The target is the Bacillaceae UPF0738 protein AZI98_06620.

Target sequence: MKKRIKVLAVSKTEGKLLLETEHVHDAGNLAAKGQMLVDSDQFSFIYILDNGEDFFYIDLSSDIWPHLKEAKNEELPVYAKVGEKEILLTQFHEELEFLLENIKGNANYGEEMEKMVESVFY

Starting minibinder sequence: DNGISIVVKADEDYVEEVAEAIKEALEENGLTNYSVEVDGDEVFVRDKEGYRFQFHARQVVEDVRIELKELELKVDLR

Structure prediction before any mutation:
Amino acid sequence: MKKRIKVLAVSKTEGKLLLETEHVHDAGNLAAKGQMLVDSDQFSFIYILDNGEDFFYIDLSSDIWPHLKEAKNEELPVYAKVGEKEILLTQFHEELEFLLENIKGNANYGEEMEKMVESVFY
Amino acid sequence: DNGISIVVKADEDYVEEVAEAIKEALEENGLTNYSVEVDGDEVFVRDKEGYRFQFHARQVVEDVRIELKELELKVDLR
Repeated sequence: MKKRIKVLAVSKTEGKLLLETEHVHDAGNLAAKGQMLVDSDQFSFIYILDNGEDFFYIDLSSDIWPHLKEAKNEELPVYAKVGEKEILLTQFHEELEFLLENIKGNANYGEEMEKMVESVFY
Repeated sequence: DNGISIVVKADEDYVEEVAEAIKEALEENGLTNYSVEVDGDEVFVRDKEGYRFQFHARQVVEDVRIELKELELKVDLR
């Protein structure tokens, strides 16, 4: 889907976690929506960006979850580089913690998702 | 609450038809744990048990919005 944005690299610099994303056309007015969703089909979390007309979705796939855990433990702000812009992903840790608690012991999200979350974050 | 529902705003003359389209799309995709309710010019889609939305369900709702927008209906996803 053209509005689903892949994270290509993760780095930790000067007190922040930076998610480098693939190229996105029309990224100019993207802003963080402060909301995260679960994609238990592809084992990812989805952070929502909004440009006033459409939503764009940062795909936080399971391969980067160890970096997210590290940022949570160190209380690092998380940024996404989308095009030339670095966007602070507001409410990131609050949303992630909420989702992790929802998934824990919850069959609604599927056994595989629950196990993956437990193995990385717990 | 932190927005565990999706709101679709539509013209009042068409909001019931938008809600029905969303219901049908969710059902066709096997997404049966979501309720669809109309209040004024808004359609509320929410998890029946209060869990945060699966991305697939949001995609289904967004696809309906896009289809309706192509038919020149005034529909906004929030």

All structures and binding outcomes here are computed, not measured.

## Mutant 1: position 51

Our reference, the best design so far, is initially the starting sequence. Its loop residue Y51 rests against target N106 and N108. Would swapping Y to N at position 51 hurt the binder's grip?

Prediction: Yes, it would weaken binding greatly. No reliable bound arrangement emerges. Asparagine is probably too small to cover the surface that the tyrosine ring does.

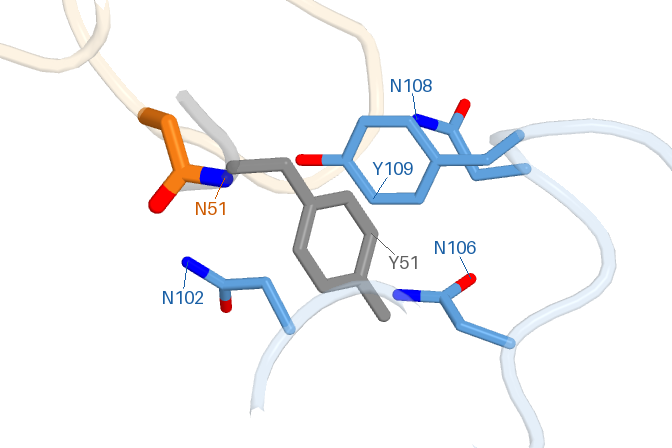
Y (gray) to N (orange) at position 51, overlaid on the reference pose, with target N102, N106, N108 and Y109 in blue. The close-ups each come from a single predicted structure, whose polar contacts are dashed; a bond that most other predictions lack is treated as absent in the text.

## Mutant 2: position 54

Binder loop residue Q54 hydrogen-bonds to target S40, including its backbone. Does Q to N at position 54 compromise binding?

Prediction: No, it roughly matches the reference. The shorter amide still bonds to S40 but loses the backbone link, which apparently contributes little.

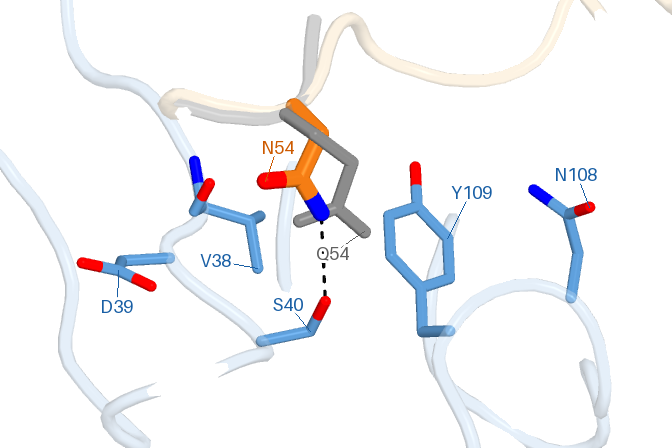
Q to N at position 54, with target V38, D39 and S40.

## Mutant 3: position 55

F55, in the binder's second helix, lies against target D39, I46 and Y57 and shares a backbone hydrogen bond with target V38. Does F to M at position 55 give better affinity?

Prediction: No, about equal affinity. Methionine keeps those contacts, with some rearrangement nearby, suggesting that a flexible hydrophobic chain can stand in for the ring. The reference keeps phenylalanine.

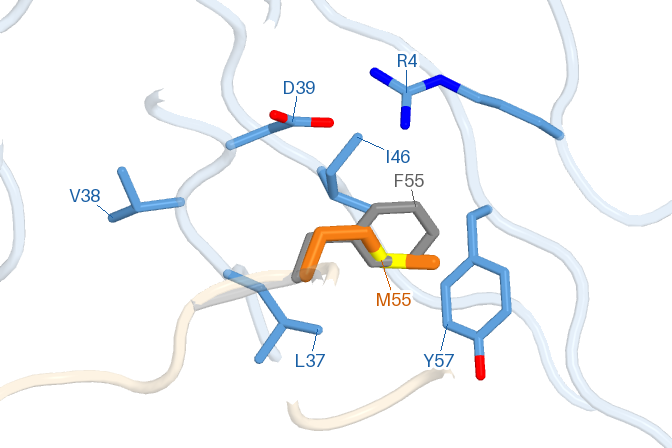
F to M at position 55, with target V38, D39, I46 and Y57.

## Mutant 4: position 2

Binder loop residue N2 only grazes target Q35, E95 and F98. Is N to D at position 2 an improvement?

Prediction: No, it is a step backward. The binder's placement becomes uncertain. One possible cause is repulsion between the new negative charge and target E95.

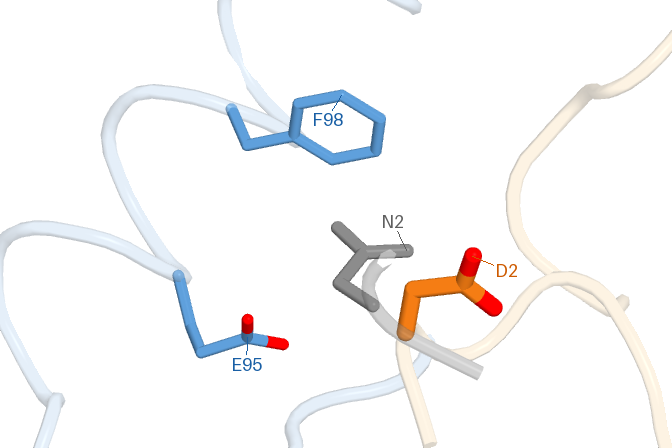
N to D at position 2, overlaid on the reference pose, with target E95 and F98.

## Mutant 5: position 47

D47, on the binder's third strand, makes only glancing contact with target N108. Would D to V at position 47 be a step backward?

Prediction: Yes, binding worsens sharply, and no convincing complex forms. So faint a contact does not explain a loss this large.

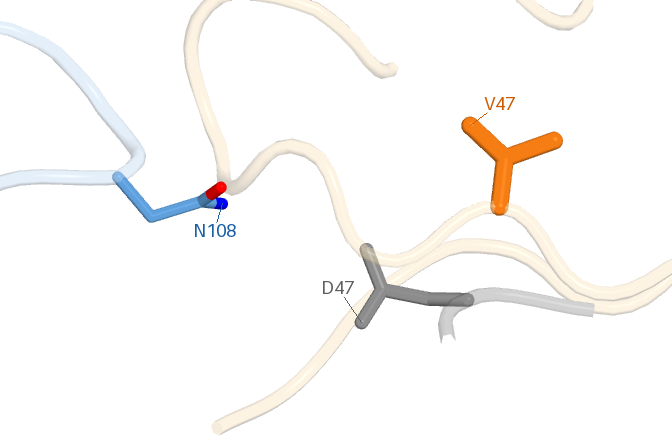
D to V at position 47, overlaid on the reference pose, with target N108.

## Mutant 6: positions 53 and 54

In the binder's loop, F53 brushes target L37 and V38, while Q54 hydrogen-bonds to target S40. Do F to P at position 53 and Q to S at position 54 strengthen the binder's hold?

Prediction: Yes, they strengthen it greatly, and this mutant becomes the reference. The new residues hardly meet the target, and binder R52 loses its backbone bond to target Y109. However, binder Y51 gains a hydrogen bond to target N106, binder F55 reaches target L37, and binder E62 meets target K2. Proline may stiffen the loop in a shape that seats its neighbours better, though neither swap can be credited alone.

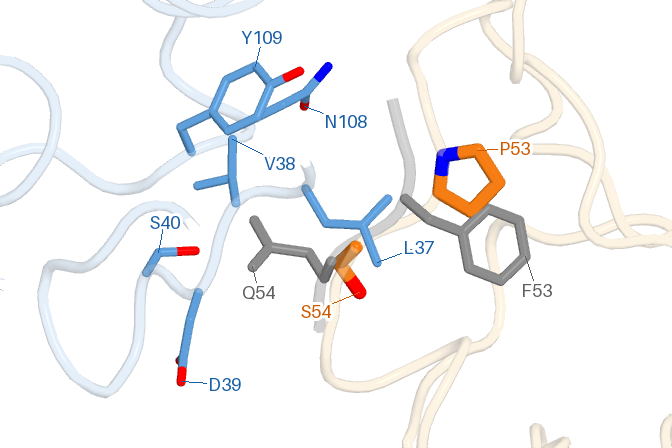
F to P at position 53 and Q to S at position 54, with target L37, V38 and S40.

## Mutant 7: positions 49 and 52

Binder loop residue E49 hydrogen-bonds to target N108. In the same loop, R52 forms a salt bridge with target E95, bonds to the backbone of target M36, and lies along target L37, F98 and L99. Would E to T at position 49 and R to W at position 52 hurt the grip?

Prediction: Yes, they would weaken it severely. Threonine makes no lasting contact, and tryptophan keeps M36, F98 and L99 but gives up E95 and L37. Losses at either position could be responsible.

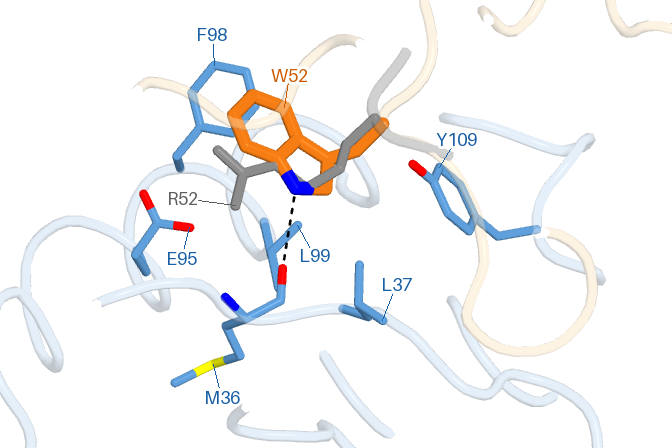
R to W at position 52, with target M36, L37, E95, F98 and L99.

## Mutant 8: positions 3 and 62

Binder loop residue G3 skims target Q35. E62, in the binder's second helix, touches target K2 and hydrogen-bonds to target Y57. Do G to K at position 3 and E to F at position 62 compromise binding?

Prediction: Yes, badly. The binder can no longer be placed reliably. Phenylalanine cannot supply glutamate's hydrogen bond, and replacing glycine may strain the loop, but the effects cannot be separated.

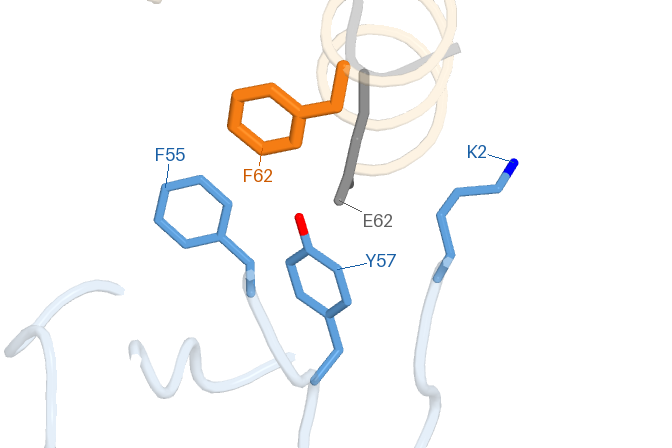
E to F at position 62, overlaid on the reference pose, with target K2, F55 and Y57.

## Mutant 9: position 62

Now take binder E62 alone, with its links to target K2 and Y57. Does E to A at position 62 give better affinity?

Prediction: No, far poorer affinity, with no trustworthy bound structure. Alanine and phenylalanine both lack the carboxylate, so this reference plausibly depends on that group near the target's lysine and tyrosine.

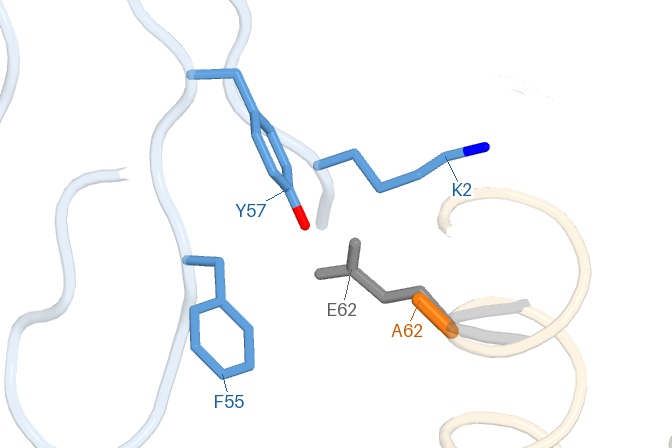
E to A at position 62, overlaid on the reference pose, with target K2, F55 and Y57.

## Mutant 10: positions 51 and 77

Binder Y51 covers target N102, N106 and N108, hydrogen-bonding to N106. L77, on the binder's fourth strand, leans on target F55. Is the mutant with Y to Q at position 51 and L to S at position 77 an improvement?

Prediction: No, it is a long step backward, and the binding geometry is unresolved. Losing the ring may hurt as in mutant 1, while serine is a poor substitute for leucine's hydrophobic bulk.

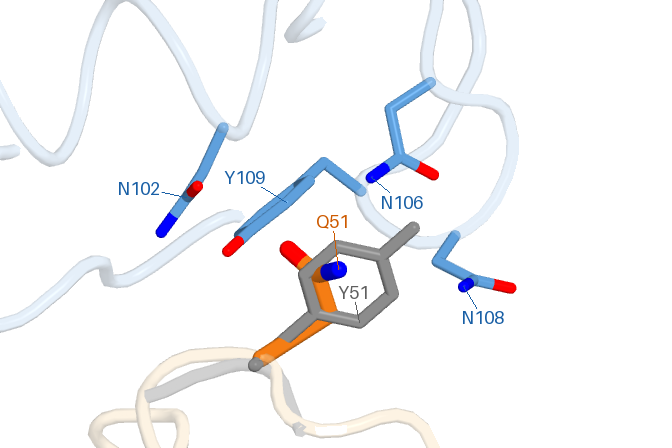
Y to Q at position 51, overlaid on the reference pose, with target N102, N106 and N108.

## Mutant 11: position 58

R58, in the binder's second helix, sits against target L37, I48 and Y57 and hydrogen-bonds to that tyrosine. Would R to L at position 58 be a step backward?

Prediction: No, a step forward, and the swap joins the reference. Leucine nestles among target L37, F55 and Y57, a hydrophobic patch that probably suits it better than a charged side chain. Binder Q59 now bonds to target Y57, and binder N2 settles against target F98. The gain comes although binder R65 nears the like-charged target K3, binder D63 loses a salt bridge to target K2, and binder E62 releases target K2 and Y57. A contact's value seems to depend on its surroundings.

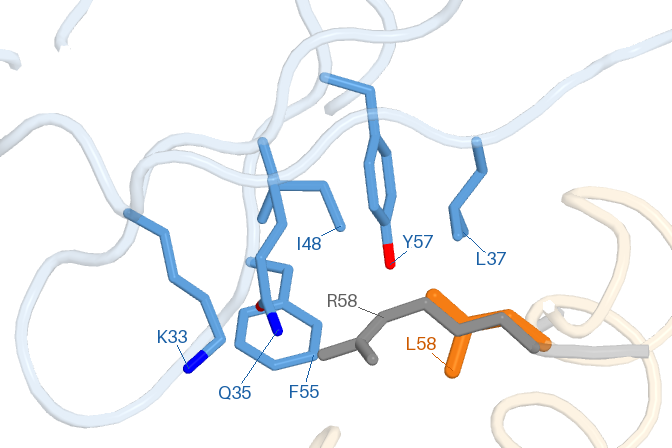
R to L at position 58, with target L37, I48, F55 and Y57.

## Mutant 12: positions 76 and 77

On the binder's fourth strand, D76 forms a salt bridge with target K33, and L77 contacts target L37 and F55. Do D to L at position 76 and L to Q at position 77 strengthen the hold?

Prediction: No, binding gets much weaker. Neither new residue stays in contact with the target. Each seems mismatched, with leucine replacing a charge partner and glutamine a hydrophobic one, though their shares of the loss are unknown.

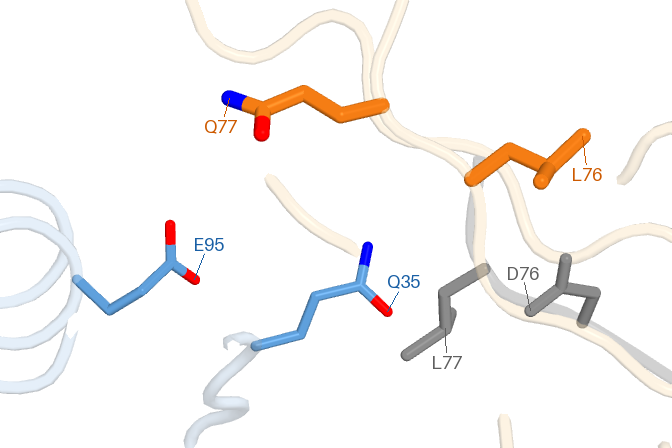
D to L at position 76 and L to Q at position 77, with the reference overlaid on the new pose beside target Q35 and E95.

## Mutant 13: positions 54 and 55

Binder S54 lightly brushes target L37 and V38. Binder F55 presses on target L37, D39, I46 and Y57 and pairs backbones with V38. Would S to I at position 54 and F to L at position 55 hurt the grip?

Prediction: Yes, they would weaken binding. Isoleucine reaches target Y109, and leucine keeps the old contacts except L37. Binder L77 also leaves target L37, and binder Q59 loses its bond to target Y57. Looser seating on this patch may explain the decline.

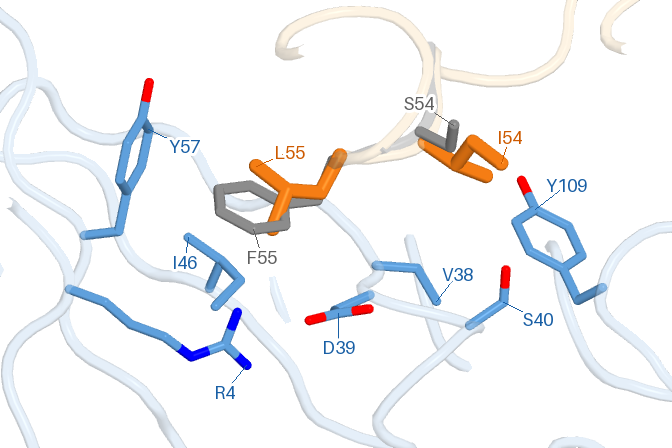
S to I at position 54 and F to L at position 55, with target V38, D39, I46, Y57 and Y109.

## Mutant 14: positions 52 and 55

Binder R52 engages target M36, L37, E95 and F98, while binder F55 has the contacts just described. Do R to A at position 52 and F to W at position 55 compromise binding?

Prediction: Yes, they do. Alanine scarcely reaches the target, and tryptophan gains target R4 but loses target L37. The missing salt bridge to target E95 is a likely contributor, although the larger ring could also matter.

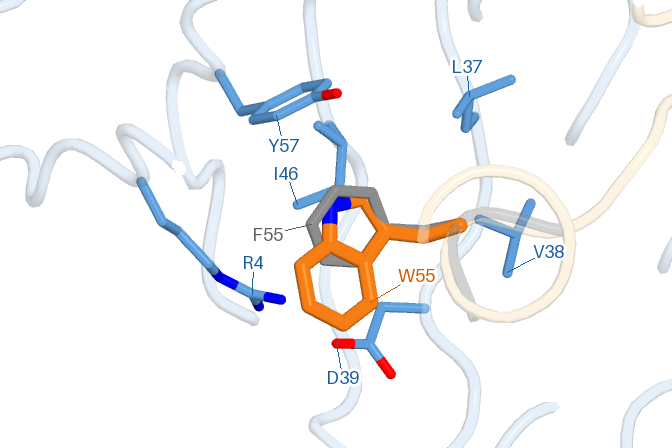
F to W at position 55, with target R4, L37, D39, I46 and Y57.

## Mutant 15: position 75

V75, on the binder's fourth strand, only just reaches target F55. Does V to M at position 75 give better affinity?

Prediction: No, about equal affinity, so valine stays. Methionine lies against target F55, and binder E62 gains a salt bridge with target K3. Binder Y51, however, loses packing against target N102 and N106, perhaps cancelling those gains.

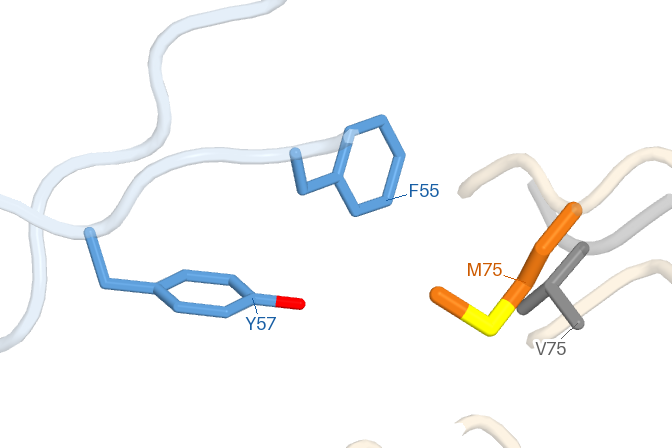
V to M at position 75, with target F55 and Y57.

## Mutant 16: positions 33 and 76

Binder loop residue N33 grazes target N108, and binder D76 pairs with target K33. Is the mutant with N to Y at position 33 and D to W at position 76 an improvement?

Prediction: No, it is a step backward. Tyrosine finds no stable partner, and tryptophan merely skims target F55. Losing the K33 salt bridge may outweigh gains elsewhere, such as binder D63 pairing with target K2.

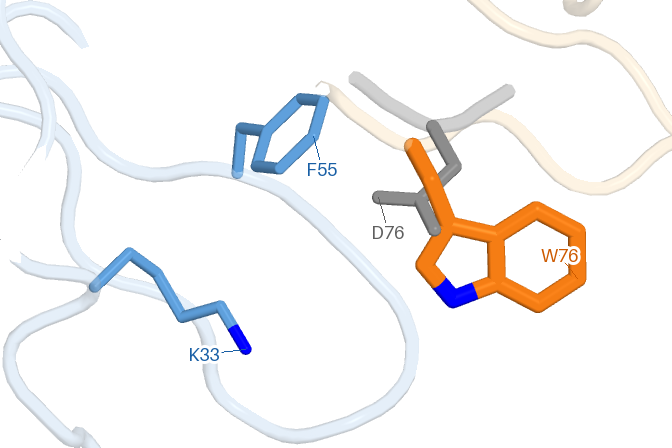
D to W at position 76, with target K33 and F55.

## Mutant 17: position 52

Binder R52 pairs with target E95, bonds to the backbone of target M36, and rests on target L37 and F98. Would R to F at position 52 be a step backward?

Prediction: Yes, binding worsens. The ring contacts target F98 and L99 but loses L37 and the polar links. As with tryptophan and alanine here, hydrophobic contact seems unable to replace arginine's combination of reach and charge.

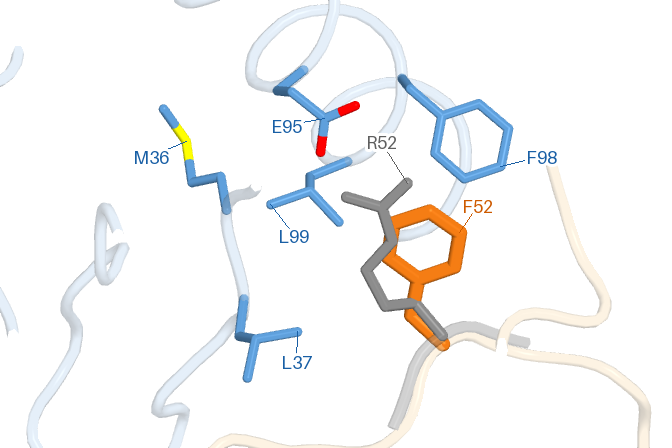
R to F at position 52, with target M36, L37, E95, F98 and L99.

## What does this target want?

The best design overall is mutant 11, predicted to bind far better than the start. It carries F to P at position 53, Q to S at position 54 and R to L at position 58.

Final sequence: DNGISIVVKADEDYVEEVAEAIKEALEENGLTNYSVEVDGDEVFVRDKEGYRPSFHALQVVEDVRIELKELELKVDLR

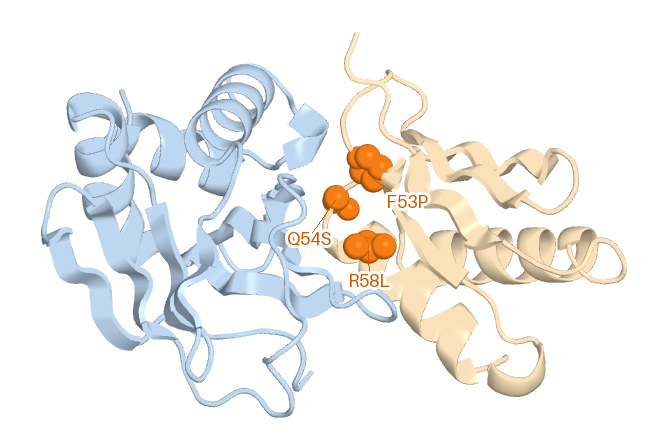
The final complex, with the target pale blue, the binder pale orange and the side chains that differ from the start as orange spheres.

The predictions favor a hydrophobic centre, with binder F55, L58 and L77 covering the patch formed by target L37, I46, F55 and Y57. Position 55 also pairs its backbone with target V38, and tolerates methionine in the starting design. In the preceding loop, they favor tyrosine at 51 against target N102 and N106, arginine at 52 reaching target E95, and proline with serine at 53 and 54, probably for shape. Aspartate at 76 appears to suit target K33, although the evidence for positions 76 and 77 comes only from paired swaps.

The predictions discourage trading salt bridges for hydrophobic side chains, replacing the ring at 51 with an amide, or making 77 polar. They also favor keeping binder E62, important at least while 58 is arginine, and binder N2 and D47, where swaps are costly despite only faint contact in the starting design.